# Nanobody designs against a Bacteroidota ClpS core domain protein

The nanobody covered a patch made of a helix, the loop after it and a strand near the C-terminus of the target, an adaptor protein ClpS core domain-containing protein from Bacteroidota. All structures and binding outcomes here were computed, and none was measured in an assay.

Target sequence: MKPLEHLFESEEELLVEELVDQEEHDLVVFNDDVNTFDHVSKVLIKVCKHSQEQAEQCTMIIHYKGKCSVKKGSVSKLKPMCESILDAGIQASIL

Starting nanobody: EVQLVESGGGLVQAGGFLRLSCELRGSISRLYAVAWFRQAPGKEREFVAGMSYYIEYAEFVKGRFTISRDNAKSTVYLQMSSLKPEDTAIYFCARADKLRDKLSEDELDYWGRGTQVTVSS

Structure prediction before any mutation:
């Protein structure tokens, strides 16, 4: 029943599950009526390592379209960034 | 001391709208999980919507409700639309002072007293 087939299936299943779990996600920042353009831009530079130009562009998109994806990556990469943005009082979520 | 105060419930006709509010009072972390649960008579309390790392909705919501927050007012909202008699329940907000991957009942530390929503046909 088990020895050789089990070993092959287990190893292949683990590799497939690991690749699926590394699916790329988006860190999204949402507009609100509280935060200034300057504050949002500075947070994006500090946390997401945006250039000033990128941060200003993303902040403008957040303002006019209500949200912007500010970084892409694995959940493990995005969680600490999401925490830093939320701690700065800006609404964010991982999608 | 942390206190959650729900408001905005009431009697509404089927197809109607309500906005529930959950005001946080007391010391709070900016990093928190919040969720709305509901309990109909004779039923177990069930998850409705929540915010943590992710924004999540129960399957029965199907785009009819939207959770949001206003950190300046320390308030979380549940915007409810297309209300059905089956939505009749006491709605509770709940919070943990930490972000969560899951928003199950046992992962949330603070609970409000609830606000009644009654949807008549």
């Amino acid at each position: 029943m088990k020895p050789l087939e089990h070993l092959f299936e287990s190893e292949e299943e683990l590799l497939v599950e690991e690749l699926v779990d590394q699916e790329e996600h988006d860190l999204v920042v949402f507009n609100d009526d509280v935060n200034t353009f300057d504050h949002v831009s500075k947070v994006l530079i500090k946390v997401c390592k945006h250039s000033q130009e990128q941060a200003e562009q993303c902040t403008m998109i957040i303002h006019y379209k209500g949200k912007c994806s500010v970084k892409k990556g694995s959940v493990s990469k995005l969680k600490p960034m999401c925490e830093s943005i939320l701690d700065a009082g800006i609404q964010a979520s991982i999608l | 001391e942390v206190q959650l105060v729900e408001s905005g419930g009431g009697l509404v006709q089927a197809g109607g709208f309500l906005r529930l509010s959950c005001e946080l009072r007391g010391s709070i972390s900016r990093l928190y999980a919040v969720a709305w649960f509901r309990q109909a008579p004779g039923k177990e309390r069930e998850f409705v919507a929540g915010m943590s790392y992710y924004i999540e909705y129960a399957e029965f919501v199907k785009g009819r409700f939207t959770i949001s927050r206003d950190n300046a007012k320390s308030t979380v909202y549940l915007q409810m639309s297309s209300l059905k008699p089956e939505d009749t329940a006491i709605y509770f907000c709940a919070r943990a002072d930490k972000l969560r991957d899951k928003l199950s009942e046992d992962e949330l530390d603070y609970w409000g007293r609830g606000t009644q929503v009654t949807v008549s046909s």

Numbering runs sequentially along each chain, without an antibody scheme. In the starting model, the binder's CDR1 and CDR3 loops met the helical face around target K79, E83, L86 and D87. CDR2 lay along target S93 and I94 in the strand, and the binder's framework residue R69 reached target Q91.

Design 1. The edit was L to F at position 99, in CDR3, where the leucine rested against target E83 and L86. The predicted effect was strongly negative, and the starting nanobody remained the parent, the design on which further edits were made. The variant could not be placed reliably on the target. A rigid aromatic ring may have been too bulky for the space beside the helix.

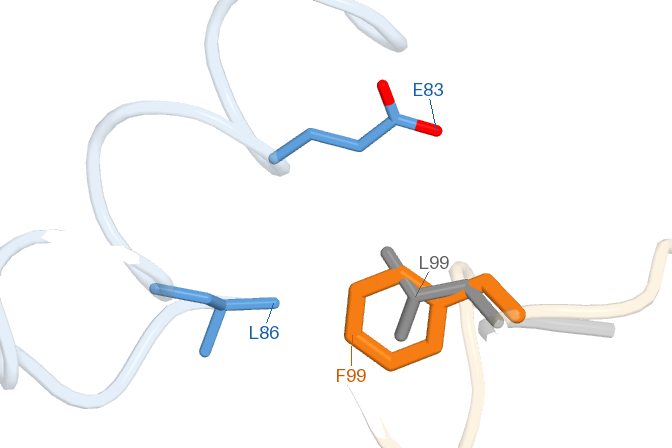
L to F at position 99 beside target E83 and L86, with the old side chain gray, the new one orange and target residues blue. These views use one predicted model apiece and draw its polar contacts as dashes; the discussion ignores those that don't recur across predictions.

Design 2. In CDR1, L to F at position 31 replaced a leucine that touched target E83, L86 and D87. This design scored far below the parent and was dropped. No dependable binding arrangement emerged. Both residues are hydrophobic, so size or shape was the likelier problem.

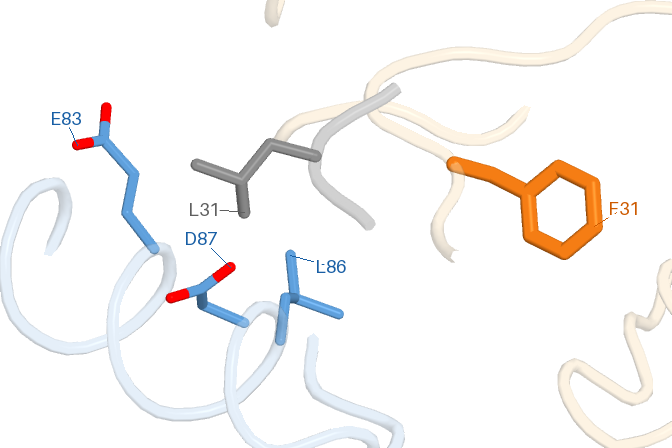
L to F at position 31, laid onto the parent's pose, with target E83, L86 and D87.

Design 3. The edit I to D at position 55 changed a CDR2 residue that lay against target S93. It was predicted to weaken binding and was not kept. The aspartate only grazed S93, although binder R69 gained packing against target Q91. A short, charged side chain probably covered the strand less well and was costlier to shield from water.

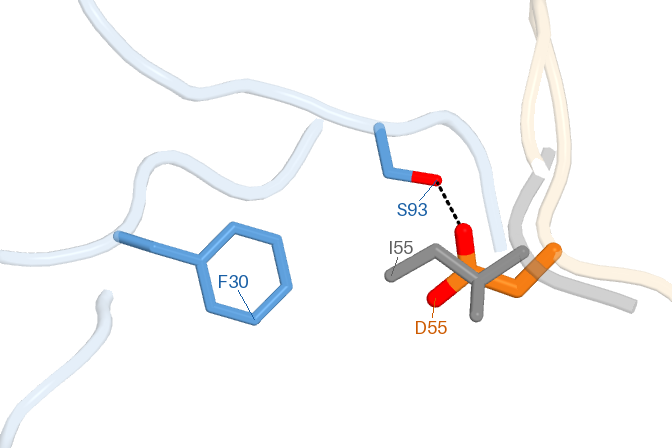
I to D at position 55, with target F30 and S93.

Design 4. In CDR3, D to G at position 101 replaced an aspartate that formed a salt bridge with target K79. The design came out far behind in the prediction, so the aspartate stayed. Its placement on the target was uncertain. Glycine removes the charge pair and makes a loop more flexible, and either change could have contributed.

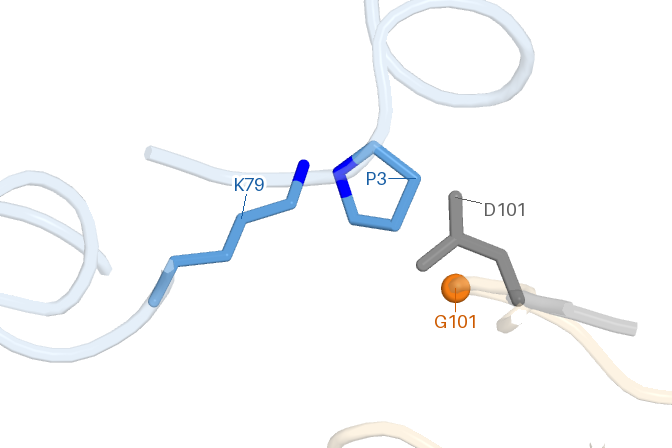
D to G at position 101, with target P3 and K79.

Design 5. The edit was Y to V at position 53, in CDR2. The tyrosine leaned on target K79 and E83 and hydrogen-bonded to E83, while backbone hydrogen bonds linked it to target S93 and I94. The predicted effect was positive, and this design became the parent. Valine kept only the backbone pairing with I94, and the nanobody shifted. Binder R30 lost its packing and hydrogen bond at target D87 and met target V34, while binder L31 left target E83 and gained G89 and I90. A smaller, aliphatic side chain may have let the whole binder settle more favorably, outweighing the lost tyrosine contacts.

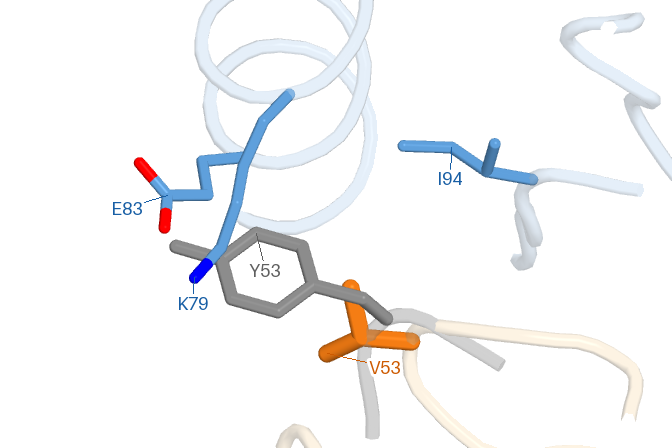
Y to V at position 53, with target K79, E83 and I94.

Design 6. Next came V to I at position 53, where the valine paired backbone to backbone with target I94. The design scored above the parent and replaced it. Isoleucine made the same hydrogen bond, so the contacts did not explain the gain. Its extra carbon may have filled a little more space near the target helix while preserving the beta-branching that suits a strand.

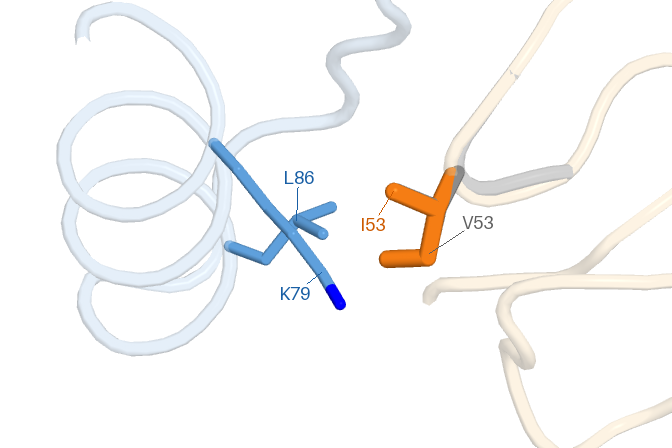
V to I at position 53, with target K79 and L86.

Design 7. The edit S to F at position 52 altered a CDR2 serine joined to target S93 by a backbone hydrogen bond. It was predicted to be severely damaging and was discarded. The model gave no trustworthy complex. The serine side chain may have supported the shape of CDR2 in a way that a large ring could not.

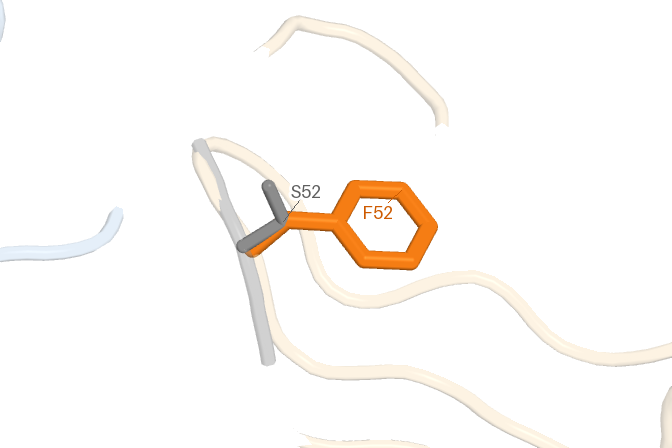
S to F at position 52, with no target residue near enough to be drawn.

Design 8. In CDR3, L to K at position 99 replaced a leucine that now contacted target L86. The variant came out far behind the parent in the prediction, and leucine was retained. Its contacts could not be assigned reliably. Lysine probably brought a charge into a hydrophobic contact, and together with design 1 this suggested a need for both leucine's shape and its nonpolar character.

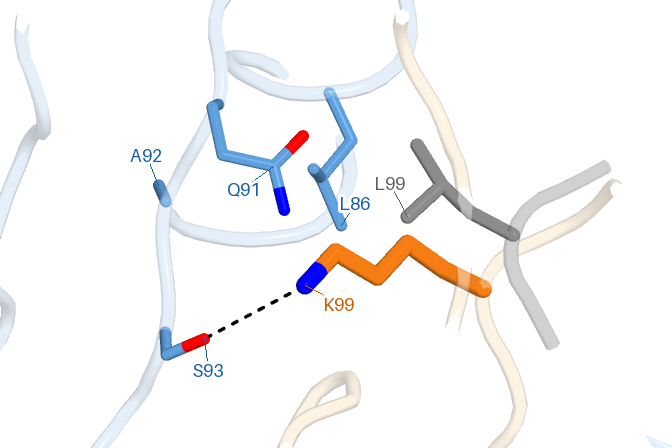
L to K at position 99, with target L86, Q91, A92 and S93.

Design 9. The edit was Y to L at position 32, a CDR1 residue with a backbone hydrogen bond to target Q91. It was predicted to weaken binding greatly, and the parent stood. No well-defined complex resulted. Leucine offers the same backbone groups, so that bond alone did not explain the loss; the tyrosine ring may have braced the loop.

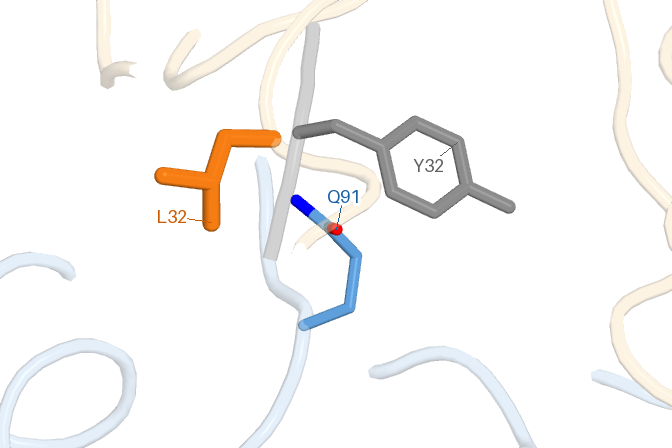
Y to L at position 32, laid onto the parent's pose, with target Q91.

Design 10. With S to P at position 52, the edit again fell on the serine whose backbone bonded to target S93. The predicted effect was strongly negative, and the edit was dropped. The binder's position was left unresolved. Proline lacks both the hydroxyl and the backbone amide hydrogen, and its ring may have distorted CDR2 beside the target strand.

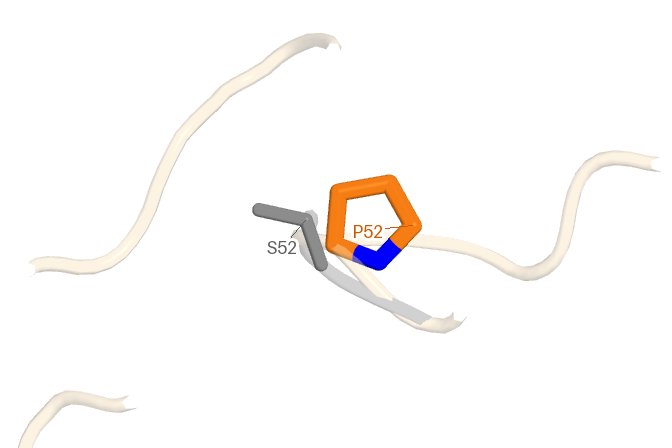
S to P at position 52, laid onto the parent's pose, with no target residue close enough to show.

Design 11. In CDR1, S to R at position 29 replaced a serine that had no consistent contact with the target. The design scored far below the parent and was set aside. It had no reliable placement, and no lost contact accounted for the result. A long, charged side chain might have disturbed the loop that presented binder R30, L31 and Y32.

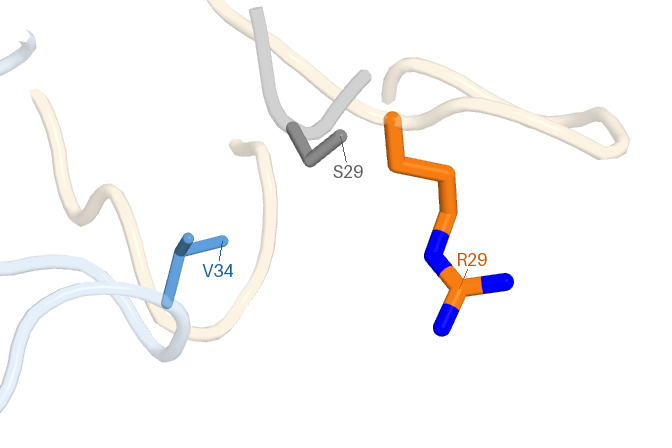
S to R at position 29, laid onto the parent's pose, with target V34.

Design 12. The edit M to L at position 51 changed the CDR2 residue that sat against target F30. This was predicted to be highly damaging, so methionine stayed. How the variant would sit on the target was unclear. Methionine is slender and flexible and often fits well against aromatic rings, whereas branched leucine may have lacked the reach or crowded its neighbors.

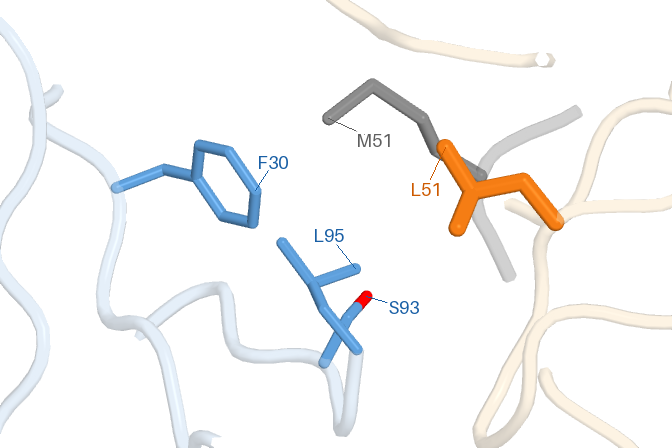
M to L at position 51, with target F30, S93 and L95.

Design 13. The edit was I to L at position 55. In this parent, the isoleucine touched target S93 and L95 and paired with the backbone of target I94. The design came out behind in the prediction and was not carried forward. Leucine kept the I94 bond and the L95 contact but lost S93. Elsewhere, binder R30 gained a hydrogen bond to the backbone of target G89, and binder N71 lost contact with target D32. As in design 3, the beta-branched isoleucine seemed to fit the strand better.

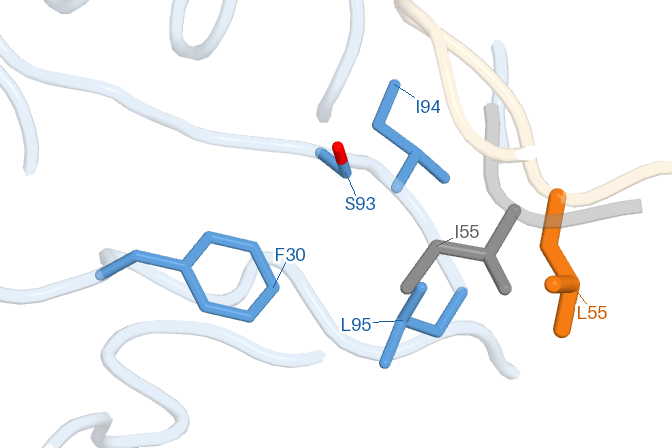
I to L at position 55, with target F30, S93, I94 and L95.

Design 14. In CDR2, I to T at position 53 replaced the isoleucine whose backbone paired with target I94. The edit was predicted to weaken binding sharply, and isoleucine was kept. No credible binding geometry was found. Threonine is beta-branched and close to valine in size, which pointed to its polar hydroxyl as the problem. With designs 5 and 6, this suggested a site suited to a purely aliphatic side chain.

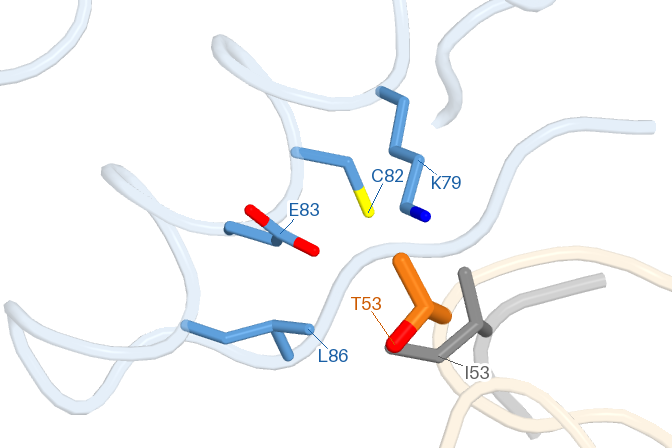
I to T at position 53, with target K79, C82, E83 and L86.

Design 15. The edit S to A at position 52 removed the hydroxyl from the serine that bonded through its backbone to target S93. The design scored far below the parent, which was retained. The modelled complex was too uncertain to interpret. Bulk could not explain this result, and since phenylalanine, proline and alanine all lack the hydroxyl, that group may have held CDR2 in shape through a hydrogen bond within the nanobody.

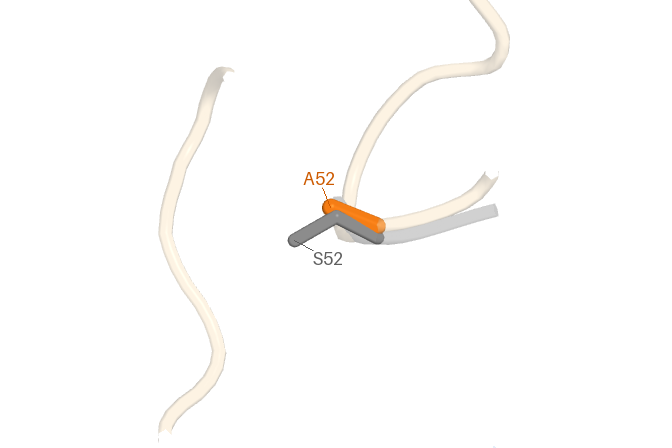
S to A at position 52, with no target residue within drawing range.

Design 16. In CDR1, L to Y at position 31 replaced a leucine nestled among target L86, G89, I90 and Q91. The predicted effect was large and negative, and the parent was unchanged. The variant found no dependable seat. The niche where the target helix gave way to the loop was probably too tight for a phenol ring.

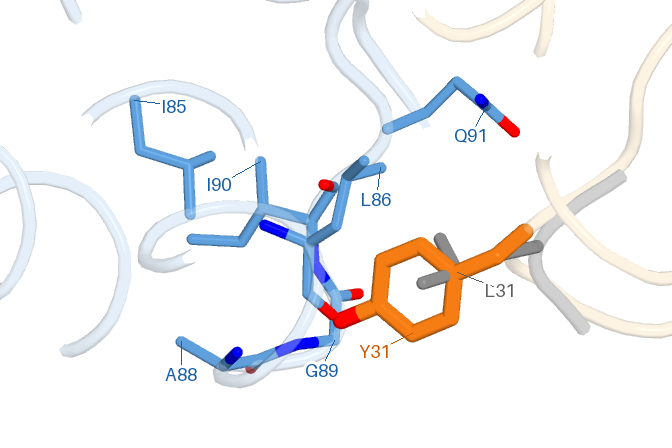
L to Y at position 31, laid onto the parent's pose, with target I85, L86, A88, G89, I90 and Q91.

Design 17. The edit L to F at position 31 was made on the current parent, whose leucine touched target L86, G89, I90 and Q91, a different setting from design 2. It came out far behind in the prediction and was dropped. Once more the placement was unreliable. Phenylalanine has no hydroxyl, so the aromatic ring was the likely difficulty in all three variants at this position.

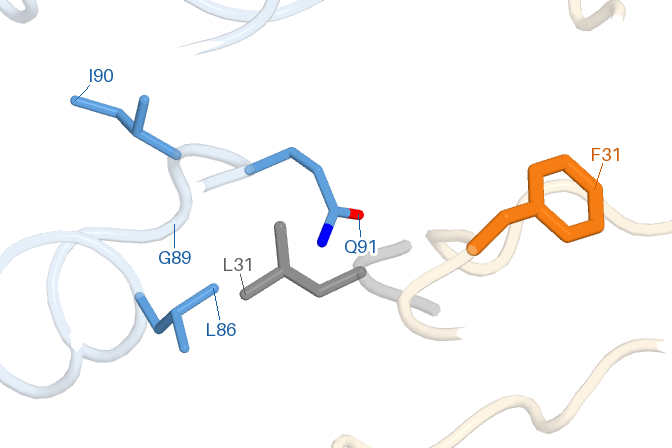
L to F at position 31, laid onto the parent's pose, with target L86, G89, I90 and Q91.

Design 18. In CDR2, Y to F at position 54 changed a tyrosine that lay against target V75 and I94. The edit was predicted to be advantageous and was kept. Phenylalanine held both contacts, and binder R30 gained a hydrogen bond to the backbone of target G89. Removing the hydroxyl probably suited these nonpolar neighbors. The R30 bond had also appeared in design 13, so it did not by itself ensure a gain.

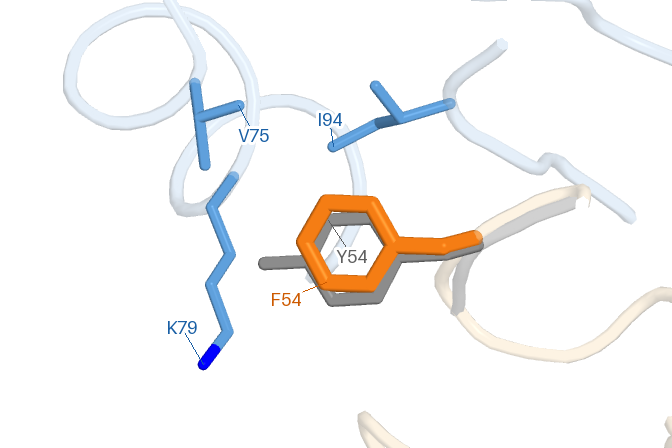
Y to F at position 54, with target V75, K79 and I94.

Design 18 was the best overall, carrying Y to I at position 53 and Y to F at position 54. It scored far above the starting nanobody, and its interface was predicted with confidence.

Final nanobody: EVQLVESGGGLVQAGGFLRLSCELRGSISRLYAVAWFRQAPGKEREFVAGMSIFIEYAEFVKGRFTISRDNAKSTVYLQMSSLKPEDTAIYFCARADKLRDKLSEDELDYWGRGTQVTVSS

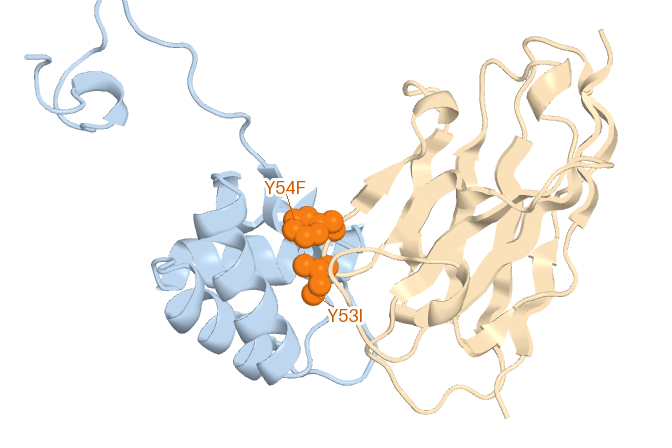
The whole final complex, with the target pale blue, the binder pale orange and the side chains that differ from the start as orange spheres.

On this target, the predictions favored a CDR2 that paired with the strand, through backbone hydrogen bonds from binder S52 to target S93 and from binder I53 and I55 to target I94. The preferred side chains were flexible methionine at 51 against target F30, serine at 52, hydrophobic and beta-branched isoleucine at 53 and 55, and a nonpolar ring at 54 against target V75 and I94. Around that core, they favored leucines at binder positions 31 and 99 against target L86, and aspartate at 101 opposite target K79. Binder R30 and framework residues R69, N71 and A72 also touched the target, but their preferences went untested.

The predictions argued against aromatic rings at binder positions 31 and 99, lysine at 99, threonine at 53, aspartate at 55, and glycine at 101. Even leucine was a poor substitute at 51 and 55. They also favored keeping binder S29, Y32 and S52, whose side chains may have shaped the loops without themselves gripping the target.